Engineer: The target is the Antitoxin Xre/MbcA/ParS-like toxin-binding domain-containing protein from Gilvimarinus.

Target sequence: MNRAAENILTRWGISPSDQRLILGVPESENAYEEKGEYIIAIDDALKRLFENPKNIDQFMTMKNYNPPFCGLRPIDLLLSGDIRDFKKAWLAINAVARGHL

Starting minibinder: SEEEKKEILEKIIEEAKKVRTRESLEKFVKVALDSAKSEEERERLENALKKKLENFKPEEMSPQGIIFSLHILLIIIAKVLGLPNPVKYLITLQ

Predicted structure:
């Protein structure tokens, strides 16, 4: 069970119902675990990108006009539940956080 | 020299910290462009920034959005001008 990812989503202010849409159900263990690993990786990248905890915790719920977010909140990309969208979000954030575009 | 490159990057980052309006964004961009060592380098930088700047509207953006976009701009500027990777300075934008 990937409780660390659920704790992160809660800290970002994501409702329980949206958390279920993002992560799916624990009975789908491989998908649930892989999505959780992306959530943990995104949070790590945000902590590299921002020092202020408010910025770390709010980034995913504020509209972002940069690709791949294109005017949506970054969390909106994850609501699809599609692992490919998790990868897109992680790649975008991590590239900036590490200074590797 | 490497020390000169570091000083140039720090100057550009100091202007980035001030970006809140279109006016301060334009001043930041001008400082970055004026740091180019040749007209060819200046034009490459101008072209590299063009699309990103068309949609960067700081008065309409969240603080996190401004900071994220400035990180992107600084990475591009440093790459085009041959400056050090700015990543260790980006924390100071906050």
């Amino acid at each position: 069970m990937n409780r660390a990812a659920e704790n992160i989503l809660t800290r970002w202010g994501i409702s329980p119902s949206d958390q279920r849409l993002i992560l799916g159900v624990p009975e789908s263990e491989n998908a649930y675990e892989e999505k959780g690993e992306y959530i943990i990786a995104i949070d790590d990248a945000l902590k590299r990108l921002f020092e202020n905890p408010k910025n770390i915790d709010q980034f995913m719920t504020m509209k972002n006009y940069n690709p791949p977010f294109c005017g949506l909140r970054p969390i909106d990309l994850l609501l699809s539940g599609d692992i490919r969208d998790f990868k897109k979000a992680w790649l975008a954030i991590n590239a900036v956080a590490r200074g590797h575009l | 020299s490497e020390e000169e490159k570091k000083e140039i990057l720090e100057k550009i980052i100091e202007e980035a910290k001030k970006v809140r309006t279109r006016e301060s964004l334009e001043k930041f961009v001008k400082v970055a462009l004026d740091s180019a060592k040749s007209e060819e380098e200046r034009e490459r930088l101008e072209n590299a920034l063009k699309k990103k700047l068309e949609n960067f509207k700081p008065e309409e953006m969240s603080p996190q959005g401004i900071i994220f976009s400035l990180h992107i701009l600084l990475i591009i500027i440093a790459k085009v001008l041959g400056l050090p990777n700015p990543v260790k300075y980006l924390i100071t934008l906050q």

Analyst: All structures and binding changes here are computed, not measured.

Engineer: The first mutant swaps K52H and N85D in the binder. K52 grazes target N66 and P67, while N85 hydrogen-bonds to the backbone of target G99. What happens?

Analyst: Predicted affinity holds about level. Neither new residue keeps a steady contact, so that hydrogen bond seems dispensable. The start remains the working design.

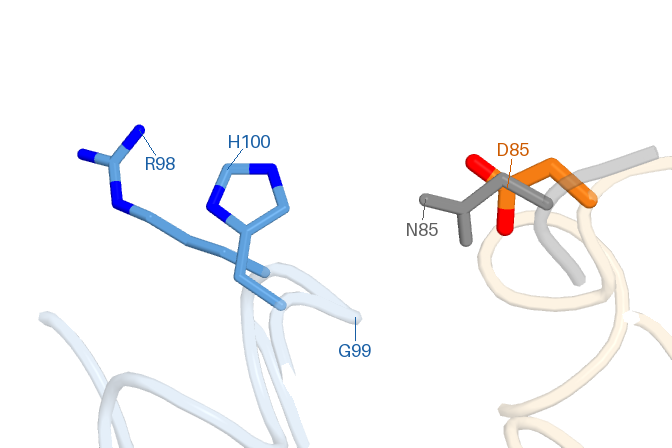
N85D near target R98, G99 and H100, with the old side chain gray, the new one orange and target residues blue. These views use one predicted model apiece and draw its polar contacts as dashes; the description keeps to bonds found in a majority of the models.

Engineer: What about I76D with K79V? Both original residues just brush target L101.

Analyst: The modelled interaction gets much weaker, and the pair is dropped. D76 still brushes L101, V79 has no steady contact, and binder N85 loses its hydrogen bond. Such marginal contacts explain little, though aspartate may be costly in a greasy helical position.

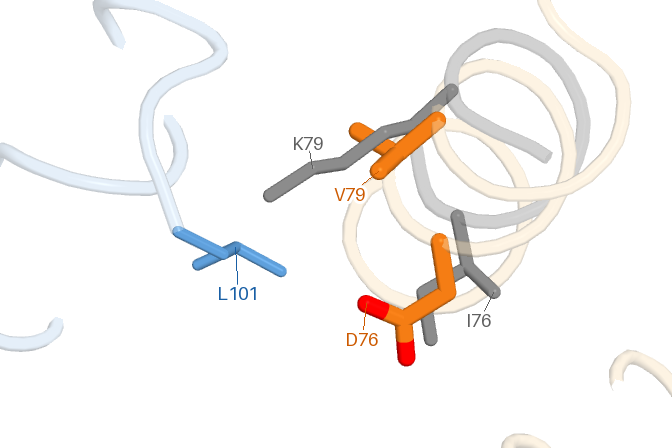
I76D and K79V beside target L101.

Engineer: And S62V with I76V? Binder S62 rests against target M62, and I76 lies at the edge of target L101.

Analyst: Predicted affinity falls, so neither stays. Both valines keep the same partners, leaving the loss unexplained.

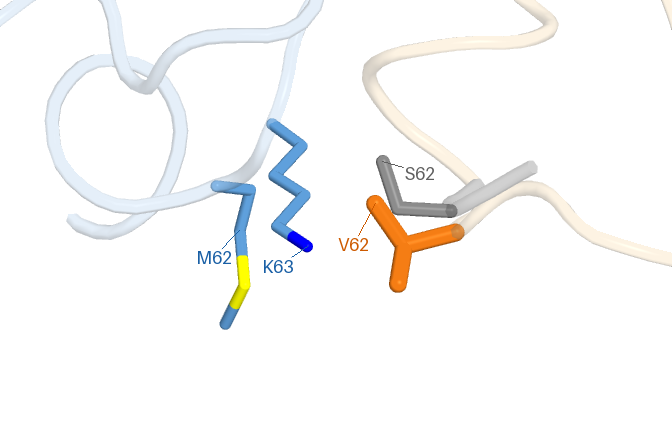
S62V beside target M62 and K63.

Engineer: Next are F68N and I72L, in the binder's fourth helix. F68 packs against target L49, F59, N66, I93 and V96, and I72 against target N66, V96 and L101.

Analyst: This is predicted to impair binding severely, and we keep the start. The mutant has no reliable placement on the target. Replacing a ring with a small amide probably leaves a hydrophobic patch uncovered, although I72L may contribute.

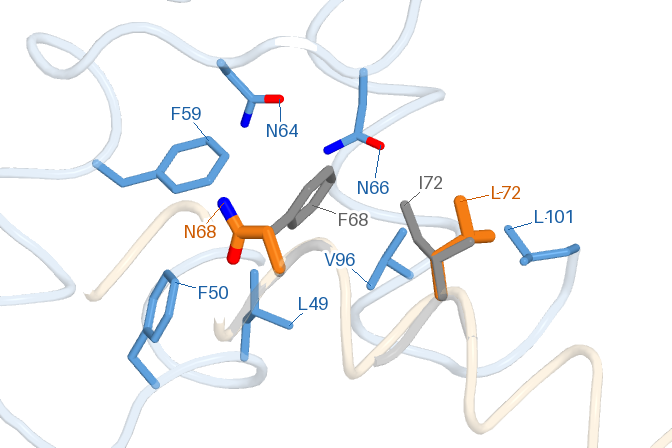
F68N and I72L overlaid on the earlier pose, near target L49, F59, N66 and V96.

Engineer: How does I67W with I72S fare? Binder I67 leans on target F50, and I72 on target N66, V96 and L101.

Analyst: Predicted affinity drops sharply, ruling it out. Again the binding position is uncertain. Tryptophan may crowd F50, or serine may remove needed hydrophobic packing.

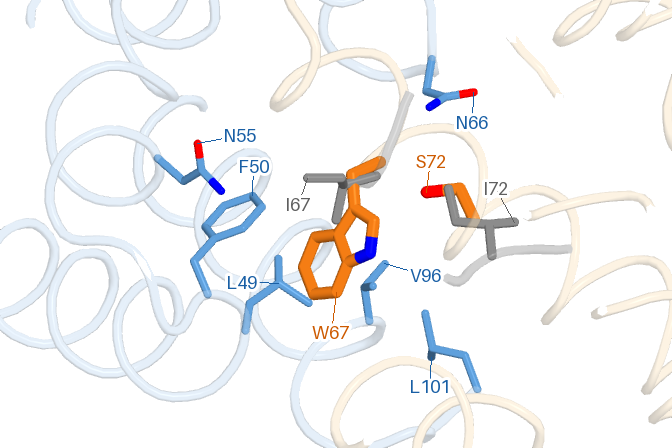
I72S and I67W near target F50, N66, V96 and L101.

Engineer: Suppose we take I67L and I75V. I67 meets target F50, while I75 covers target V96, G99 and L101.

Analyst: The modelled interaction weakens, so the working design stands. L67 keeps F50, but V75 no longer reaches V96. Binder K79 gains a hydrogen bond to the target's L101 backbone as N85 loses its own. The shorter valine is a plausible cause, but it isn't tested alone.

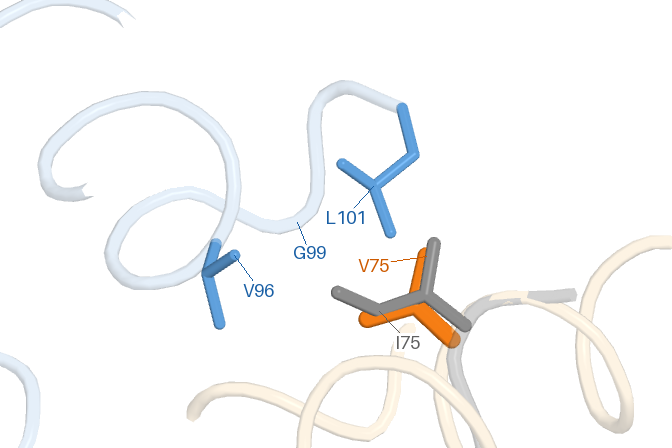
I75V beside target V96, G99 and L101.

Engineer: What does Q64P do? Near the start of the fourth helix, Q64 hydrogen-bonds to target N55 and Q58 and packs against N55 and F59.

Analyst: Predicted affinity rises, and this becomes the working design. Proline gives up the hydrogen bonds but nestles against target F50, N55, Q58 and F59. Its nonpolar ring likely suits the phenylalanines, and a helix's first turn accommodates its rigid backbone well.

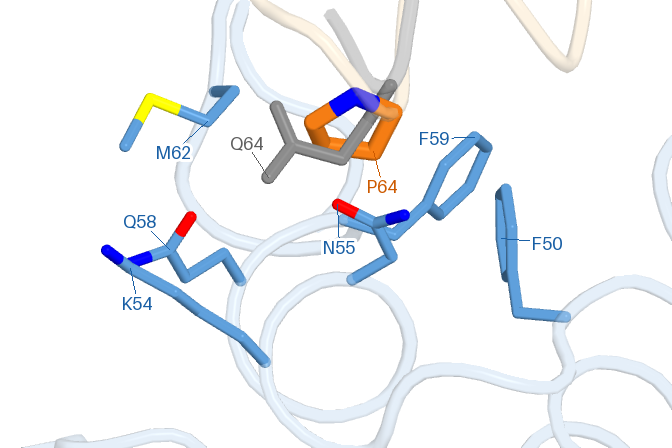
Q64P among target F50, N55, Q58 and F59.

Engineer: Now binder N55Y with F68Q. Our N55 skims target Y65, and F68 fills the patch around target L49, F59, I93 and V96.

Analyst: The modelled interaction gets far weaker, and both are discarded. Y55 meets target P67. Q68 keeps F59 and hydrogen-bonds to target N64 and N66, but loses L49, I93 and V96, while binder P64 leaves target Q58. The polar bonds apparently cannot replace the hydrophobic packing.

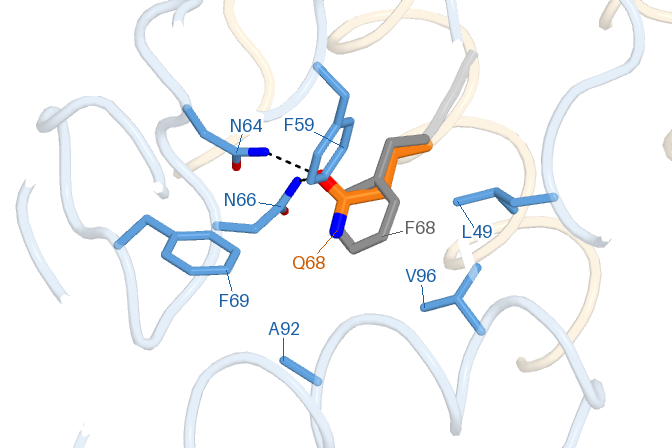
F68Q near target L49, F59, N64, N66 and V96.

Engineer: And I75V with Q94F? I75 touches target V96, G99 and L101. The binder's terminal Q94 hydrogen-bonds to the backbone of target L49 and E51 and lies against F50 and E51.

Analyst: The pair is predicted to impair binding and isn't kept. V75 again misses V96, F94 finds no steady partner, and binder I91 leaves E51. Phenylalanine's side chain cannot make those hydrogen bonds, but either swap could be responsible.

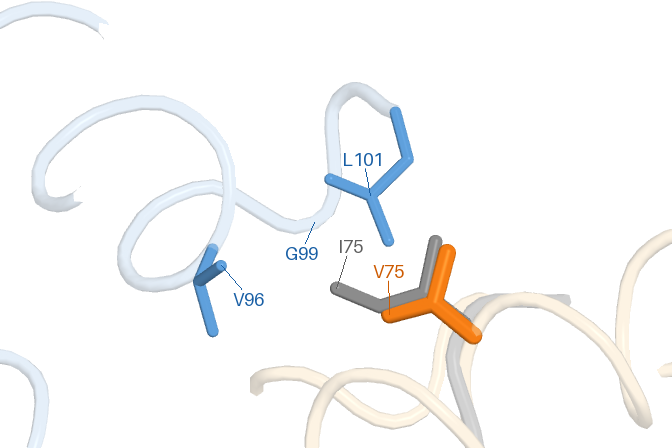
I75V against target V96, G99 and L101.

Engineer: What of S62Y with F68M? S62 contacts target M62, and F68 the target's L49, F59, N64, N66, I93 and V96.

Analyst: Predicted affinity falls steeply, so we move on without them. Y62 keeps M62, while M68 retains only F59, N66 and V96. Binder K52 gains a hydrogen bond to target N66, and P64 loses target Q58. Methionine probably covers the patch less fully than a ring, though Y62 may share the blame.

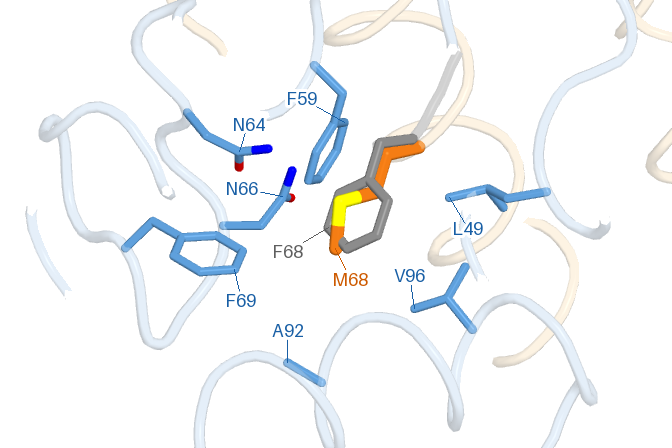
F68M near target L49, F59, N66 and V96.

Engineer: Then S62D with P64S? S62 sits against target M62, and P64 against target F50, N55, Q58 and F59.

Analyst: Weaker in the model, so the working design is unchanged. D62 keeps M62, but S64 loses Q58. Serine may lack proline's snug fit, though the new charge could also matter.

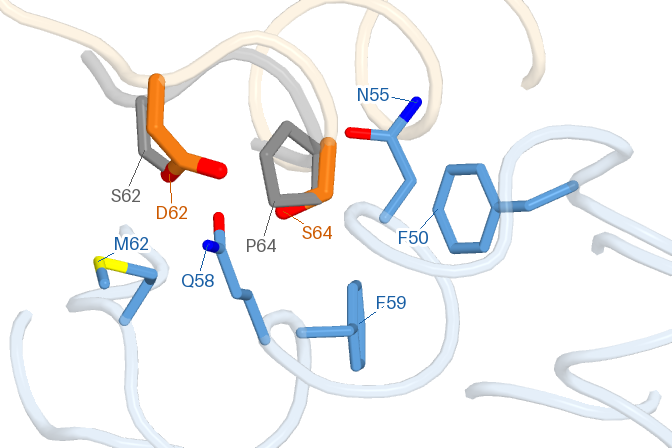
P64S and S62D near target F50, N55, Q58, F59 and M62.

Engineer: What about S62G alone, removing the side chain that meets target M62?

Analyst: Predicted affinity is essentially unchanged, and serine stays. Glycine hardly reaches M62, while binder K57, I76 and V87 pick up target Y65, L101 and G99, respectively. Either serine adds little or those contacts compensate.

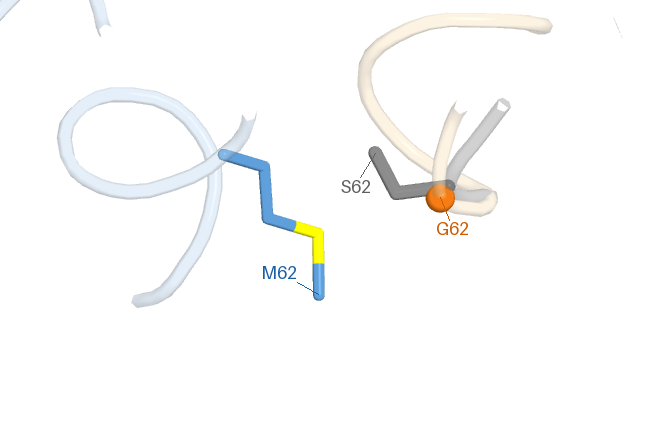
S62G beside target M62.

Engineer: And P64N, replacing the ring that lies against target F50, N55, Q58 and F59?

Analyst: The modelled interaction gets weaker, so proline remains. Asparagine keeps the other partners but loses Q58, as serine does. Since glutamine also trails proline, rigidity and nonpolar packing seem to beat polar groups here.

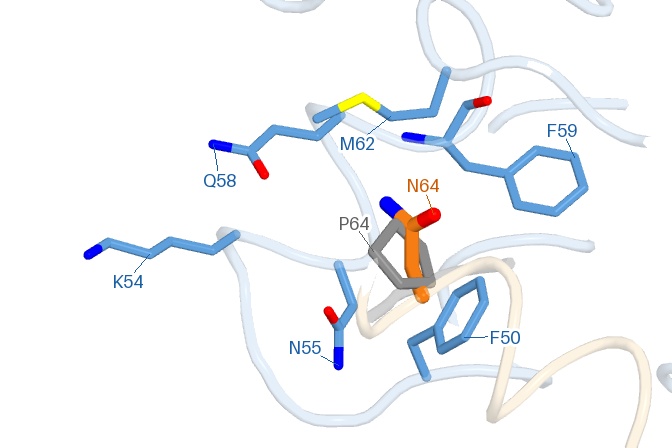
P64N among target F50, N55, Q58 and F59.

Engineer: How about K52N? This lysine in the binder's third helix grazes target N66 and P67.

Analyst: Predicted binding hardly moves, and we keep lysine. Asparagine only brushes N66. Together with the histidine mutant, this suggests a tolerant peripheral position.

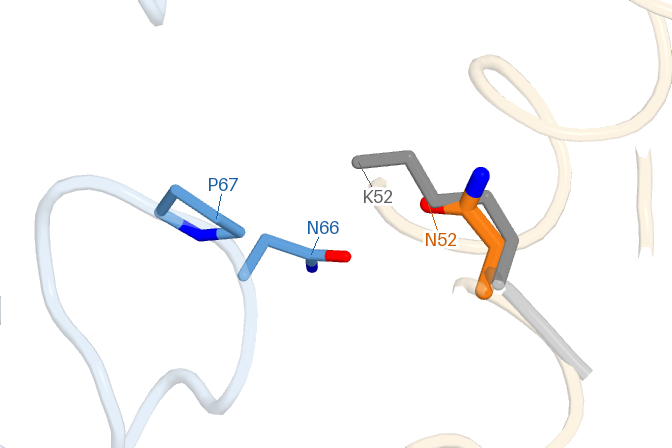
K52N near target N66 and P67.

Engineer: What comes of F68A with I75V? F68 spans the target patch from L49 and F59 to V96, and I75 meets target V96, G99 and L101.

Analyst: Predicted affinity plunges, and the mutant is set aside. No dependable binding arrangement emerges. The other I75V mutants lose less, which points to the missing ring without isolating it.

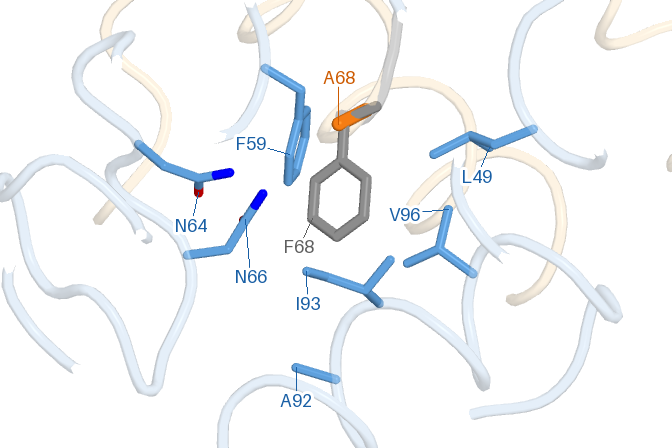
F68A near target L49, F59, I93 and V96.

Engineer: Next, I91K with Q94N. In the binder's fifth helix, I91 packs against target E51. Q94 hydrogen-bonds to the backbone of target L49 and E51.

Analyst: This is predicted to improve binding, and both swaps enter the working design. K91 forms a salt bridge with target E51, hydrogen-bonds to the K47 backbone and lies along R48 and F50. N94 makes backbone-to-backbone hydrogen bonds with target E51 and N52, and binder L90 gains target A97. Lysine plausibly suits this acidic spot better than isoleucine, but the credit belongs to the pair.

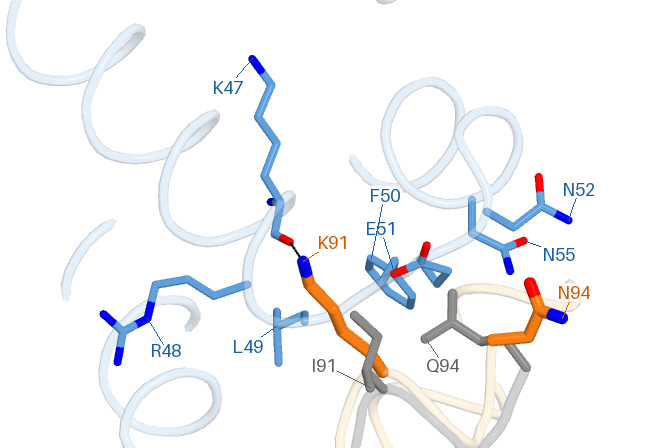
Q94N and I91K near target K47, R48, F50, E51 and N52.

Engineer: And F68Y? The ring now contacts target L49, F59, N66, I93 and V96.

Analyst: The modelled interaction is about as strong, so phenylalanine stays. Tyrosine gains target N64, loses I93 and keeps the rest. Preserving the aromatic ring likely preserves the important packing.

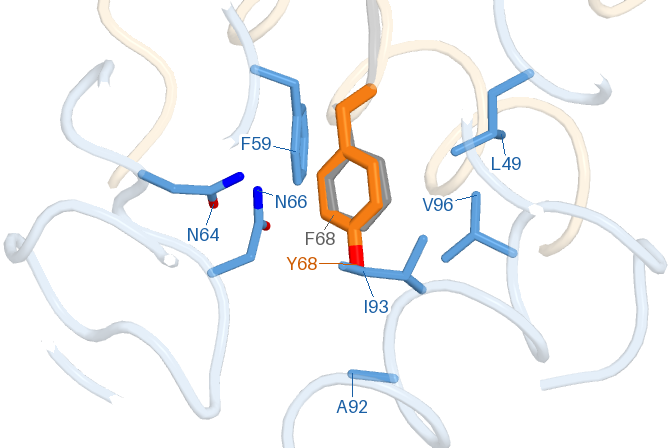
F68Y among target L49, F59, N64, N66, I93 and V96.

Engineer: Which design is best overall?

Analyst: The one carrying Q64P, I91K and Q94N. Its predicted binding is far stronger than the start's, and its modelled interface is confident.

Final sequence: SEEEKKEILEKIIEEAKKVRTRESLEKFVKVALDSAKSEEERERLENALKKKLENFKPEEMSPPGIIFSLHILLIIIAKVLGLPNPVKYLKTLN

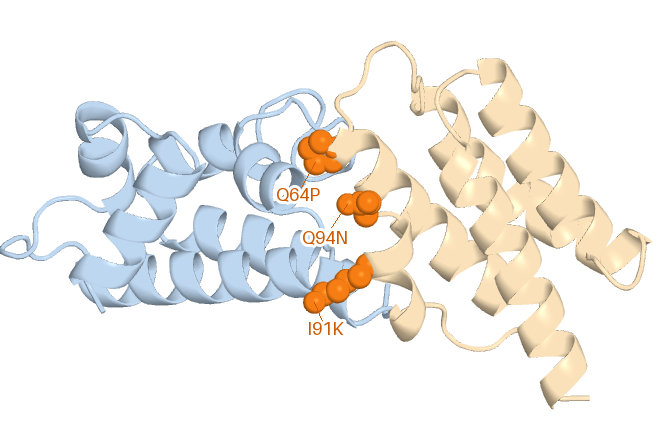
The final complex, with the target pale blue, the binder pale orange and side chains changed from the start as orange spheres.

Engineer: What does this target want from a binder?

Analyst: The predictions favor a hydrophobic face on the binder's fourth helix: proline at 64 against target F50 and F59, and phenylalanine or tyrosine at 68 over target L49, F59 and V96. They also favor keeping binder I67, I72 and I75 along target F50, V96 and L101, though that evidence comes from paired swaps. At the binder's tail, they favor K91 with N94, pairing with target E51's charge and the nearby backbone.

Binder 52 and 85 look tolerant. Avoid nonaromatic residues at 68, polar replacements for P64 and, more tentatively, shortening I75, aspartate at 76, phenylalanine at 94 or anything larger than serine at 62.